# Fitting a helical minibinder to a bacterial immunity protein

The surface this binder covers is mostly helical, with acidic side chains scattered around a patch of hydrophobic and aromatic ones. It belongs to a contact-dependent growth inhibition system immunity protein from *Saccharibacter floricola*. All structures here are modeled, and every effect on binding is an estimate that no experiment has tested.

The target: MSKKFEEMKEFLDVYFCMDYDLFGENVDEIVKCYVYDAEENDIFRLSNELHTYLNDNSDDKNDILFNSIFDIHYCYKNYYINSGEFLRNVLGKLIFYRDQRLQEEVDAKKT

The 76-residue starting binder: NKKKSEGSEEKEEIEMIIRAYIMMLEIILEAAKKELKELAKKEDDPETIRIREELKKFIRKLRILLYRLERELERA

Predicted complex (target, then binder):
């Protein structure tokens, strides 16, 4: 119970740290990097946590709850209104690249 | 009293081992980050790009391992 959002905590700490530019220049590139390294079950669990968090905390417009739970060094406020908009973009990119990877695997089997 | 002392010594031993691994991995991580920055100064020929991508993957795995070890210290 006290360990809620563990997939999100690990993901944000690892990929959106002080050195996030090692993974990519923007959210799109960083998320693509994660998806092509991750196991399918990890992507599924992270996506589910993001969906649950966003649904349960849509009223956190000033990022008070977000900053109390997560340790993130990426300055998302330069590009997004709040953490909710940042995380919605992350979730969208996760789904997009997961679907792209799955389609590539399907296409590879047609040979 | 022996069982209490023995249990406390085991916990301290585990914590010391985890701290030693964290220190070693942090040294390796900093070396890998320095190497990646040096590779970024080179021309973008295909071999250099491939090595940079492999090093990025190694760095990502190290950061995941460090995150999980630090969690173990919090639990221990």
């Amino acid at each position: 119970m006290s360990k809620k959002f563990e997939e999100m905590k690990e993901f944000l700490d690892v990929y959106f740290c002080m050195d996030y530019d090692l993974f990519g220049e923007n959210v799109d590139e960083i998320v693509k990097c994660y998806v092509y390294d991750a196991e399918e079950n990890d992507i599924f669990r992270l996506s589910n946590e993001l969906h649950t968090y966003l649904n349960d905390n849509s009223d956190d417009k000033n990022d008070i709850l977000f900053n109390s739970i997560f340790d993130i060094h990426y300055c998302y406020k330069n590009y997004y209104i709040n953490s909710g908009e940042f995380l919605r973009n992350v979730l969208g990119k996760l789904i997009f690249y997961r679907d792209q990877r799955l389609q590539e695997e399907v296409d590879a089997k047609k040979t | 009293n022996k069982k209490k002392s023995e249990g406390s010594e085991e916990k301290e031993e585990i914590e010391m081992i985890i701290r030693a691994y964290i220190m070693m991995l942090e040294i390796i991580l900093e070396a890998a980050k320095k190497e990646l920055k040096e590779l970024a100064k080179k021309e973008d020929d295909p071999e250099t790009i491939r090595i940079r991508e492999e090093l990025k993957k190694f760095i990502r795995k190290l950061r995941i391992l460090l995150y999980r070890l630090e969690r173990e210290l919090e639990r221990a």

Each variant is built on the working design, the best so far, and compared with it. Swaps are always in the binder.

## The second helix and the hydrophobic patch

The first variant puts tryptophan in place of Arg63, arginine in place of Tyr67 and aspartate in place of Arg75, all on the binder's second helix. Arg63 hydrogen-bonds to the target backbone at Asp13 and Val14 and touches Cys17. Tyr67 rests on the target's Lys9, Glu10 and Asp13, and Arg75 sits near its Lys3. With these swaps, the binder's predicted hold is about unchanged. The variant's position on the target is uncertain, however, and the starting design stays.

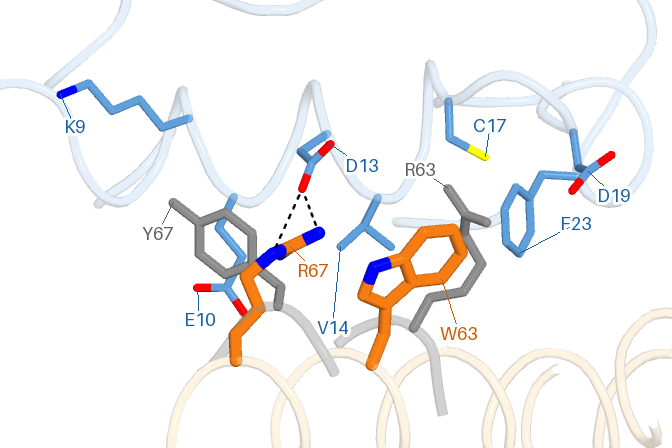
Tryptophan at 63 and arginine at 67 near target Asp13 and Val14, with old side chains gray, new ones orange and target residues blue. Here and below, any dashes link polar atoms that lie close in one sampled model; the text follows the consensus of the predictions, so the two can differ.

Next comes leucine in place of Arg60, which lies against the target's Tyr15, Phe23 and Cys33 and forms a salt bridge with its Asp37. The variant's predicted grip is tighter than before, and it becomes the working design. Leucine keeps only the contacts with the aromatic rings, which probably suit a hydrocarbon better than a charge. Elsewhere, binder Lys37 pairs with target Asp19, binder Arg63 pairs with target Asp13, and binder Lys56 meets target Phe23.

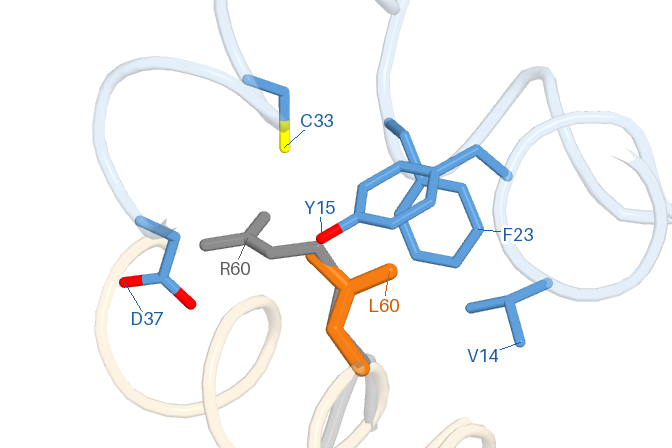
Leucine in place of Arg60, with target Tyr15, Phe23, Cys33 and Asp37.

The binder is then altered by glutamine in place of Arg63, which now touches the target's Asp13, Val14, Cys17 and Phe23. Its modeled grip is thereby tightened, and glutamine is carried forward. Gln63 keeps just the packing and backbone hydrogen bond at target Val14. A smaller, neutral hydrogen-bond donor may fit here more comfortably, even at the cost of a salt bridge.

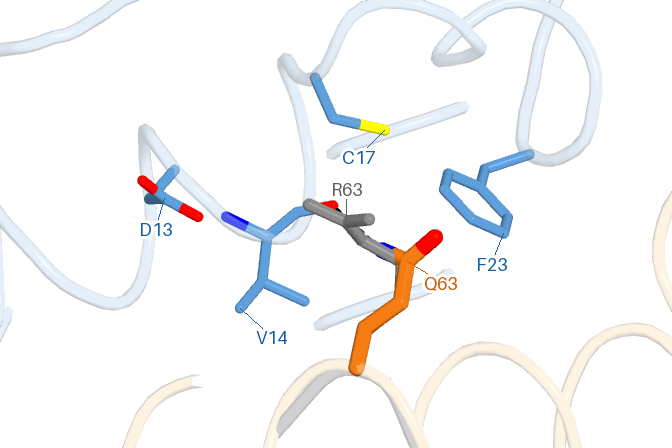
Glutamine in place of Arg63, with target Asp13, Val14, Cys17 and Phe23.

## Around the target's Leu22 and Phe23

Leucine goes in place of Lys56, which leans on target Phe23. Per the model, this probably impairs recognition of the target, so lysine stays. Leucine still touches the ring, but binder Ile59 loses it, and binder Glu30 ends up near the like-charged target Asp19. Losing a positive charge beside an acidic surface may also matter.

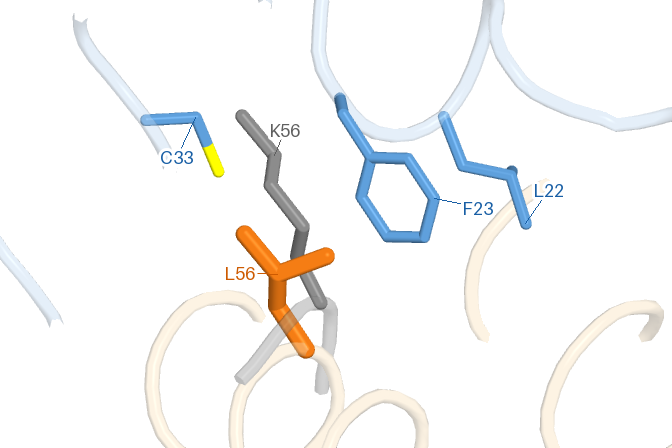
Leucine in place of Lys56, with target Leu22, Phe23 and Cys33.

On the first helix, phenylalanine goes in place of Leu36, a neighbor of target Leu22. With this swap the predicted hold loosens, and leucine stays. The ring touches the same residue, so the contacts leave the loss unexplained.

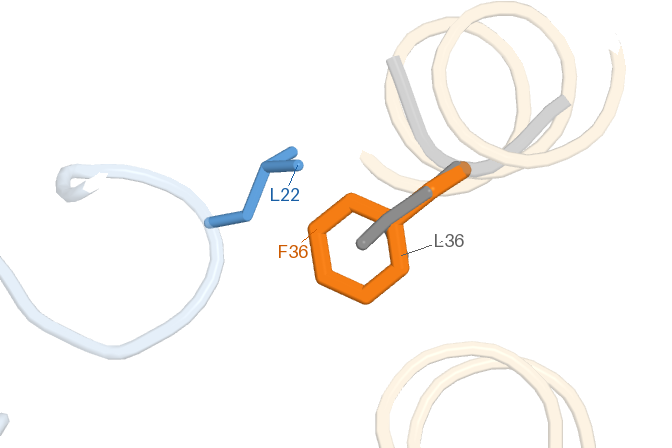
Phenylalanine in place of Leu36, beside target Leu22.

Another variant has glutamate in place of Lys56, the lysine against target Phe23. Its predicted grip is far looser than before, and it is dropped. The model finds no reliable way to seat it, plausibly because the acidic target repels the reversed charge.

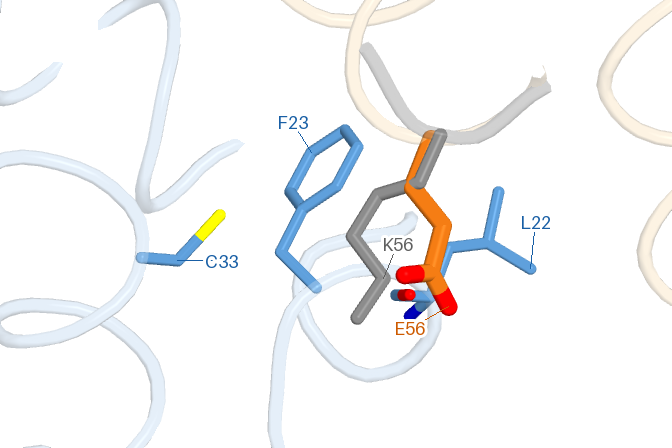
Glutamate in place of Lys56, laid onto the earlier design's pose, with target Leu22, Phe23 and Cys33.

## Around the target's Val14

The binder is altered by valine in place of Lys57 and glutamates in place of Gln63 and Ile64. Lys57 grazes target Asp37, while the other two sit on target Val14. The modeled grip is thereby greatly loosened, and none of these is kept. No dependable pose emerges. Acids crowding a hydrophobic residue are a likely cause, though the swaps cannot be separated.

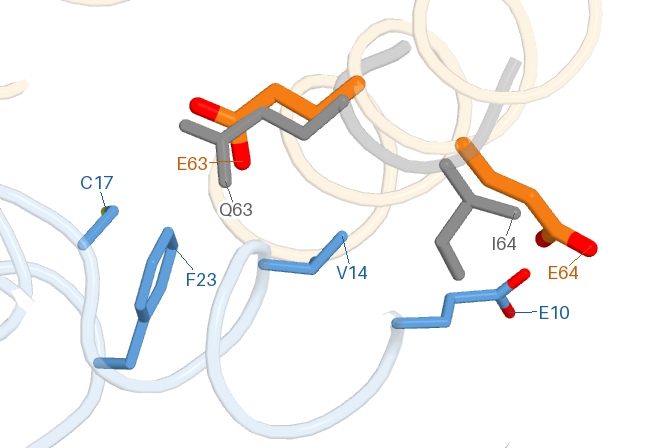
Glutamates at 63 and 64, laid onto the earlier design's pose, with target Glu10, Val14, Cys17 and Phe23.

Tyrosine in place of Gln63 replaces the side chain that bonds to the backbone of target Val14. Per the model, this probably impairs recognition severely, so glutamine stays. Tyrosine reaches the target's Cys17, Asp19 and Phe23, hydrogen-bonding to Asp19, and binder Tyr67 meets target Val14. But the backbone bond disappears, binder Lys37 leaves target Leu22, and binder Lys56 and Ile59 leave target Phe23. The large ring seems to unseat its neighbors.

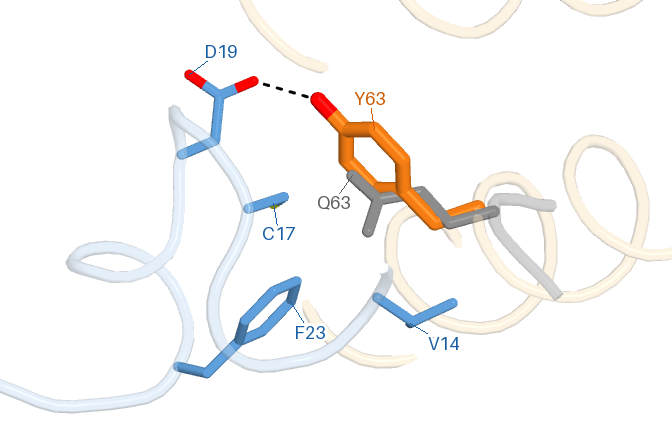
Tyrosine in place of Gln63, with target Val14, Cys17, Asp19 and Phe23.

## The acidic edges and the aromatic center

The next variant has arginines in place of Lys37 and Lys56, and phenylalanine in place of Tyr67. Lys37 pairs with target Asp19 and touches Leu22, Lys56 rests on target Phe23, and Tyr67 covers target Glu10 and Asp13. With these swaps the predicted hold tightens, and all three join the working design.

Arg37 now bridges to both target Asp19 and Asp21, Arg56 adds a hydrogen bond to the backbone of target Leu22, and Phe67 also touches target Lys9. Binder Glu30 does come close to target Asp19. Arginine's broad, hydrogen-bonding tip may help, but no single swap can claim the gain.

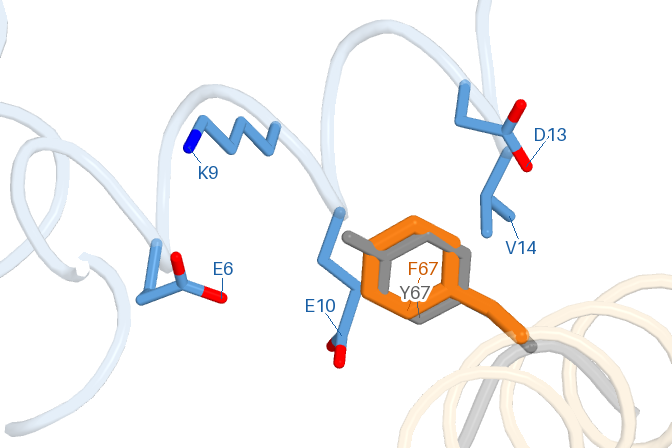
Phenylalanine in place of Tyr67, with target Lys9, Glu10 and Asp13.

Arginine then returns in place of Leu60, which sits on target Tyr15 and Phe23. This variant's predicted grip is far looser than before, and leucine stays. Arginine keeps Tyr15 and restores the salt bridge to target Asp37, but both it and binder Ile59 lose target Phe23. Covering that ring appears to be worth more than the charge pair.

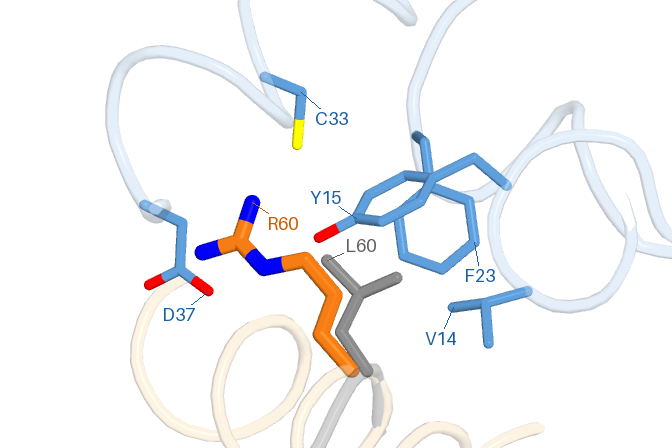
Arginine in place of Leu60, with target Tyr15, Phe23 and Asp37.

The updated binder is altered by phenylalanine in place of Leu36, still against target Leu22. Its modeled grip is thereby loosened, and the swap is discarded. The Leu22 contact survives, but binder Lys57 loses target Asp37 and binder Ile59 loses target Phe23. The extra bulk may nudge the binder out of position.

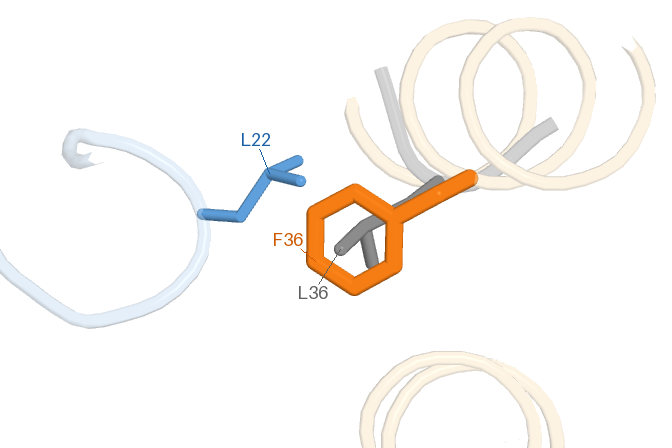
Phenylalanine in place of Leu36, next to target Leu22.

Glutamine goes in place of Arg56, tryptophan in place of Phe67 and histidine in place of Arg75. Arg56 holds target Leu22 and Phe23, Phe67 covers target Lys9, Glu10 and Asp13, and Arg75 has no lasting partner. Per the model, the combination probably impairs recognition, and it is not kept. The old contacts persist, and Gln56 adds target Cys33, Trp67 bonds to target Asp13, and His75 touches target Lys3. Those additions do not explain a loss, though giving up two positive charges might.

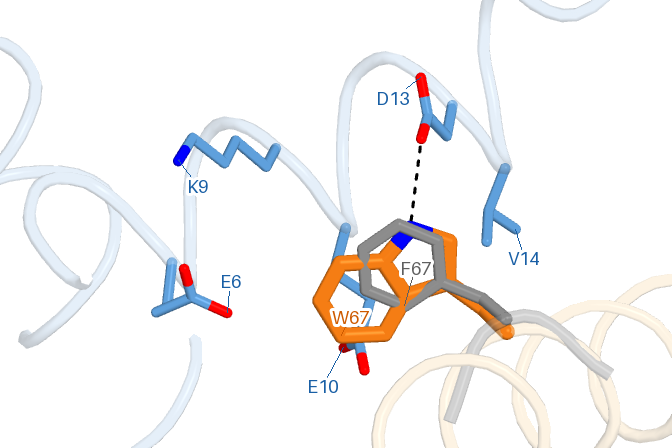
Tryptophan in place of Phe67, with target Lys9, Glu10 and Asp13.

## On and off the binding face

Isoleucine goes in place of Leu66, which makes no consistent contact with the target. With this swap the predicted hold is essentially unchanged, and the working design stays. Isoleucine finds no partner either.

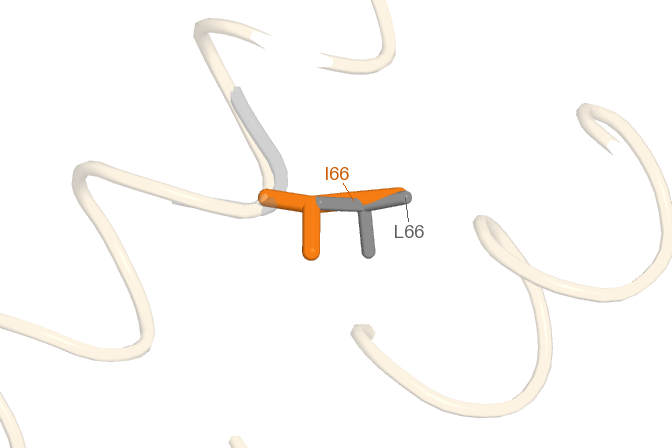
Isoleucine in place of Leu66, with no target residue close enough to draw.

Next are histidine in place of Met16, leucine in place of Arg56 and serine in place of Arg71. Met16 has no regular target contact, Arg56 holds target Leu22 and Phe23, and Arg71 pairs with target Glu6 near Lys9. The variant's predicted grip is far looser than before, so it is dropped. Leu56 keeps Phe23 but loses the backbone bond, His16 and Ser71 engage nothing steadily, and binder Lys57 leaves target Asp37. Removing both arginines is a plausible cause.

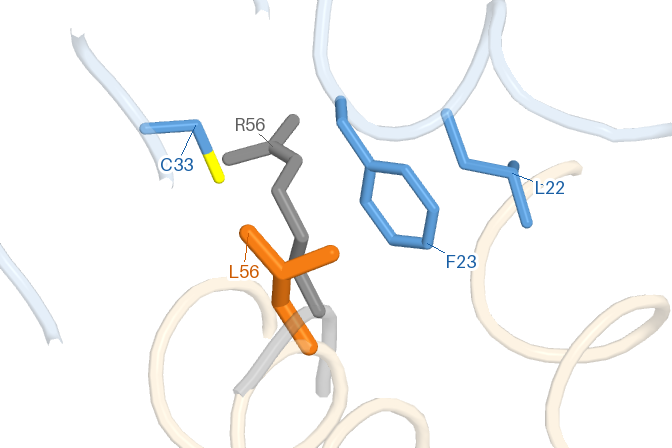
Leucine in place of Arg56, with target Leu22, Phe23 and Cys33.

The binder is altered by lysines in place of Leu36 and Phe67, and tyrosine in place of Gln63. Leu36 touches target Leu22, Phe67 the target's Lys9, Glu10 and Asp13, and Gln63 its Val14. The modeled grip is thereby greatly loosened, and the variant, whose placement is uncertain, is set aside. Tyr63 already fared badly alone, so this says little about the lysines.

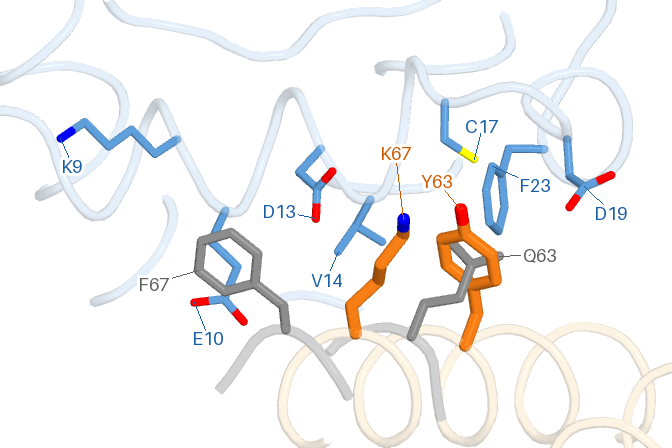
Tyrosine at 63 and lysine at 67, with target Lys9, Glu10, Asp13, Val14 and Phe23.

Arginine goes in place of Ile51, which has no persistent target contact. Per the model, this probably leaves recognition intact, and the working design is unchanged. The arginine also stays clear of the target, suggesting that added positive charge needs a partner nearby to help.

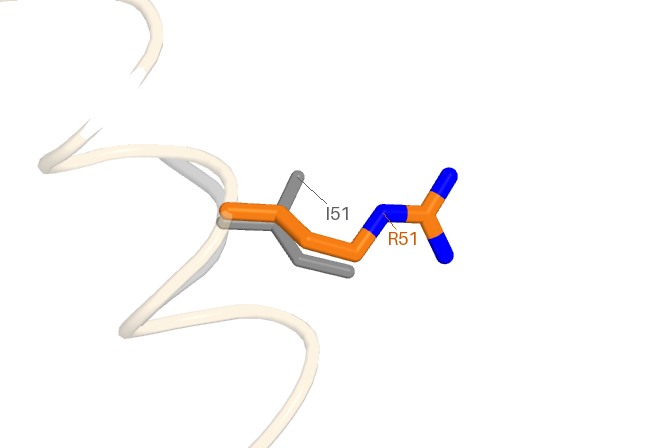
Arginine in place of Ile51, with no target residue close enough to draw.

## The hydrophobic contacts and their neighbors

Another variant has glutamate in place of Lys57, leucine in place of Ile59 and phenylalanine in place of Leu60. Lys57 touches target Asp37, Ile59 target Phe23, and Leu60 both target Tyr15 and Phe23. With these swaps the predicted hold loosens sharply, and none is kept. The model cannot settle on a pose. An acid facing Asp37 or crowding at the rings could be responsible.

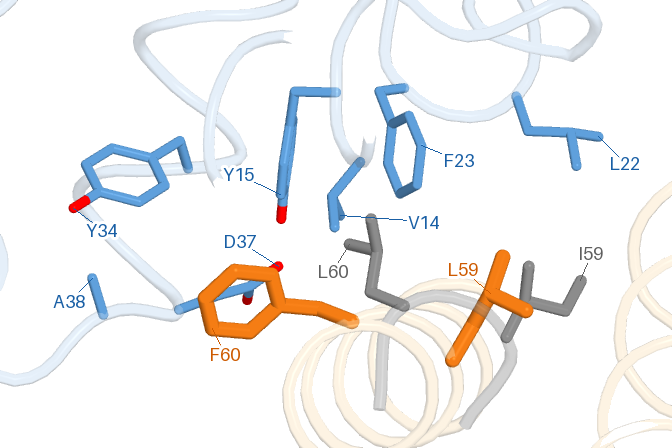
Phenylalanine at 60 and leucine at 59, with target Tyr15, Leu22, Phe23 and Asp37.

Valines go in place of Leu36 and Arg68, and methionine in place of Phe67. Leu36 meets target Leu22, Arg68 pairs with target Glu10, and Phe67 covers target Lys9, Glu10 and Asp13. This variant's predicted grip is far looser than before, and it is discarded. Its binding position is unclear, perhaps because it sacrifices packing and a salt bridge together.

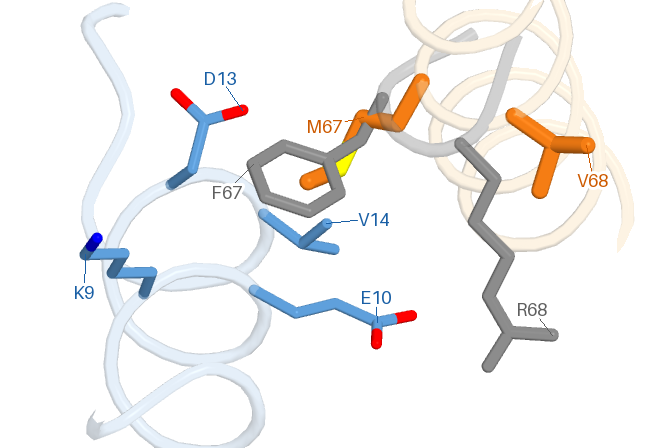
Methionine at 67 and valine at 68, with target Lys9, Glu10, Asp13 and Val14.

The binder is altered by tryptophan in place of Arg56, phenylalanine in place of Leu60 and leucine in place of Phe67. Arg56 holds target Leu22 and Phe23, Leu60 target Tyr15 and Phe23, and Phe67 target Lys9, Glu10 and Asp13. The modeled grip is thereby greatly loosened, and the working design stays. No trustworthy pose results. The new rings may crowd Phe23, but neither is tested alone.

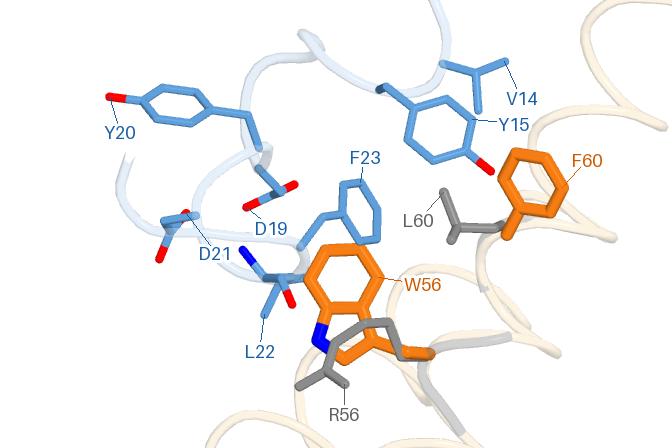
Phenylalanine at 60 and tryptophan at 56, laid onto the earlier design's pose, with target Tyr15, Leu22 and Phe23.

## What this surface asks of a binder

The best design carries Arg37, Arg56, Leu60, Gln63 and Phe67. It is predicted to bind far better than the start, and its modeled interface is confident.

Its sequence: NKKKSEGSEEKEEIEMIIRAYIMMLEIILEAAKKELRELAKKEDDPETIRIREELRKFILKLQILLFRLERELERA

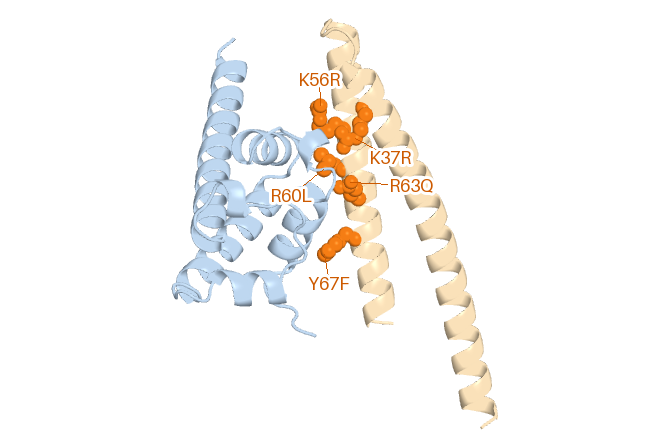
The final complex, with the target pale blue, the binder pale orange and side chains that differ from the start as orange spheres.

At the center, the predictions favor medium-sized aliphatic side chains: binder Leu60 on target Tyr15 and Phe23, and binder Leu36 on target Leu22. Binder Ile59 and Ile64 extend the cover over target Phe23 and Val14. Position 63 does best with glutamine, a neutral donor to the target's Val14 backbone. Binder Phe67 lies across target Lys9, Glu10 and Asp13, though its own contribution is never isolated.

Around that center, the predictions favor positive charges with partners in reach. Binder Lys33 and Arg37 serve target Asp19, with Arg37 also reaching Asp21. Binder Arg68 and Arg71 pair with target Glu10 and Glu6, and binder Arg56 bonds to the target's Leu22 backbone.

The predictions disfavor arginine at 60, aromatic bulk at 36 or 63, and leucine or especially glutamate at 56. They give no reward for extra contacts that come at the expense of the packing on target Phe23.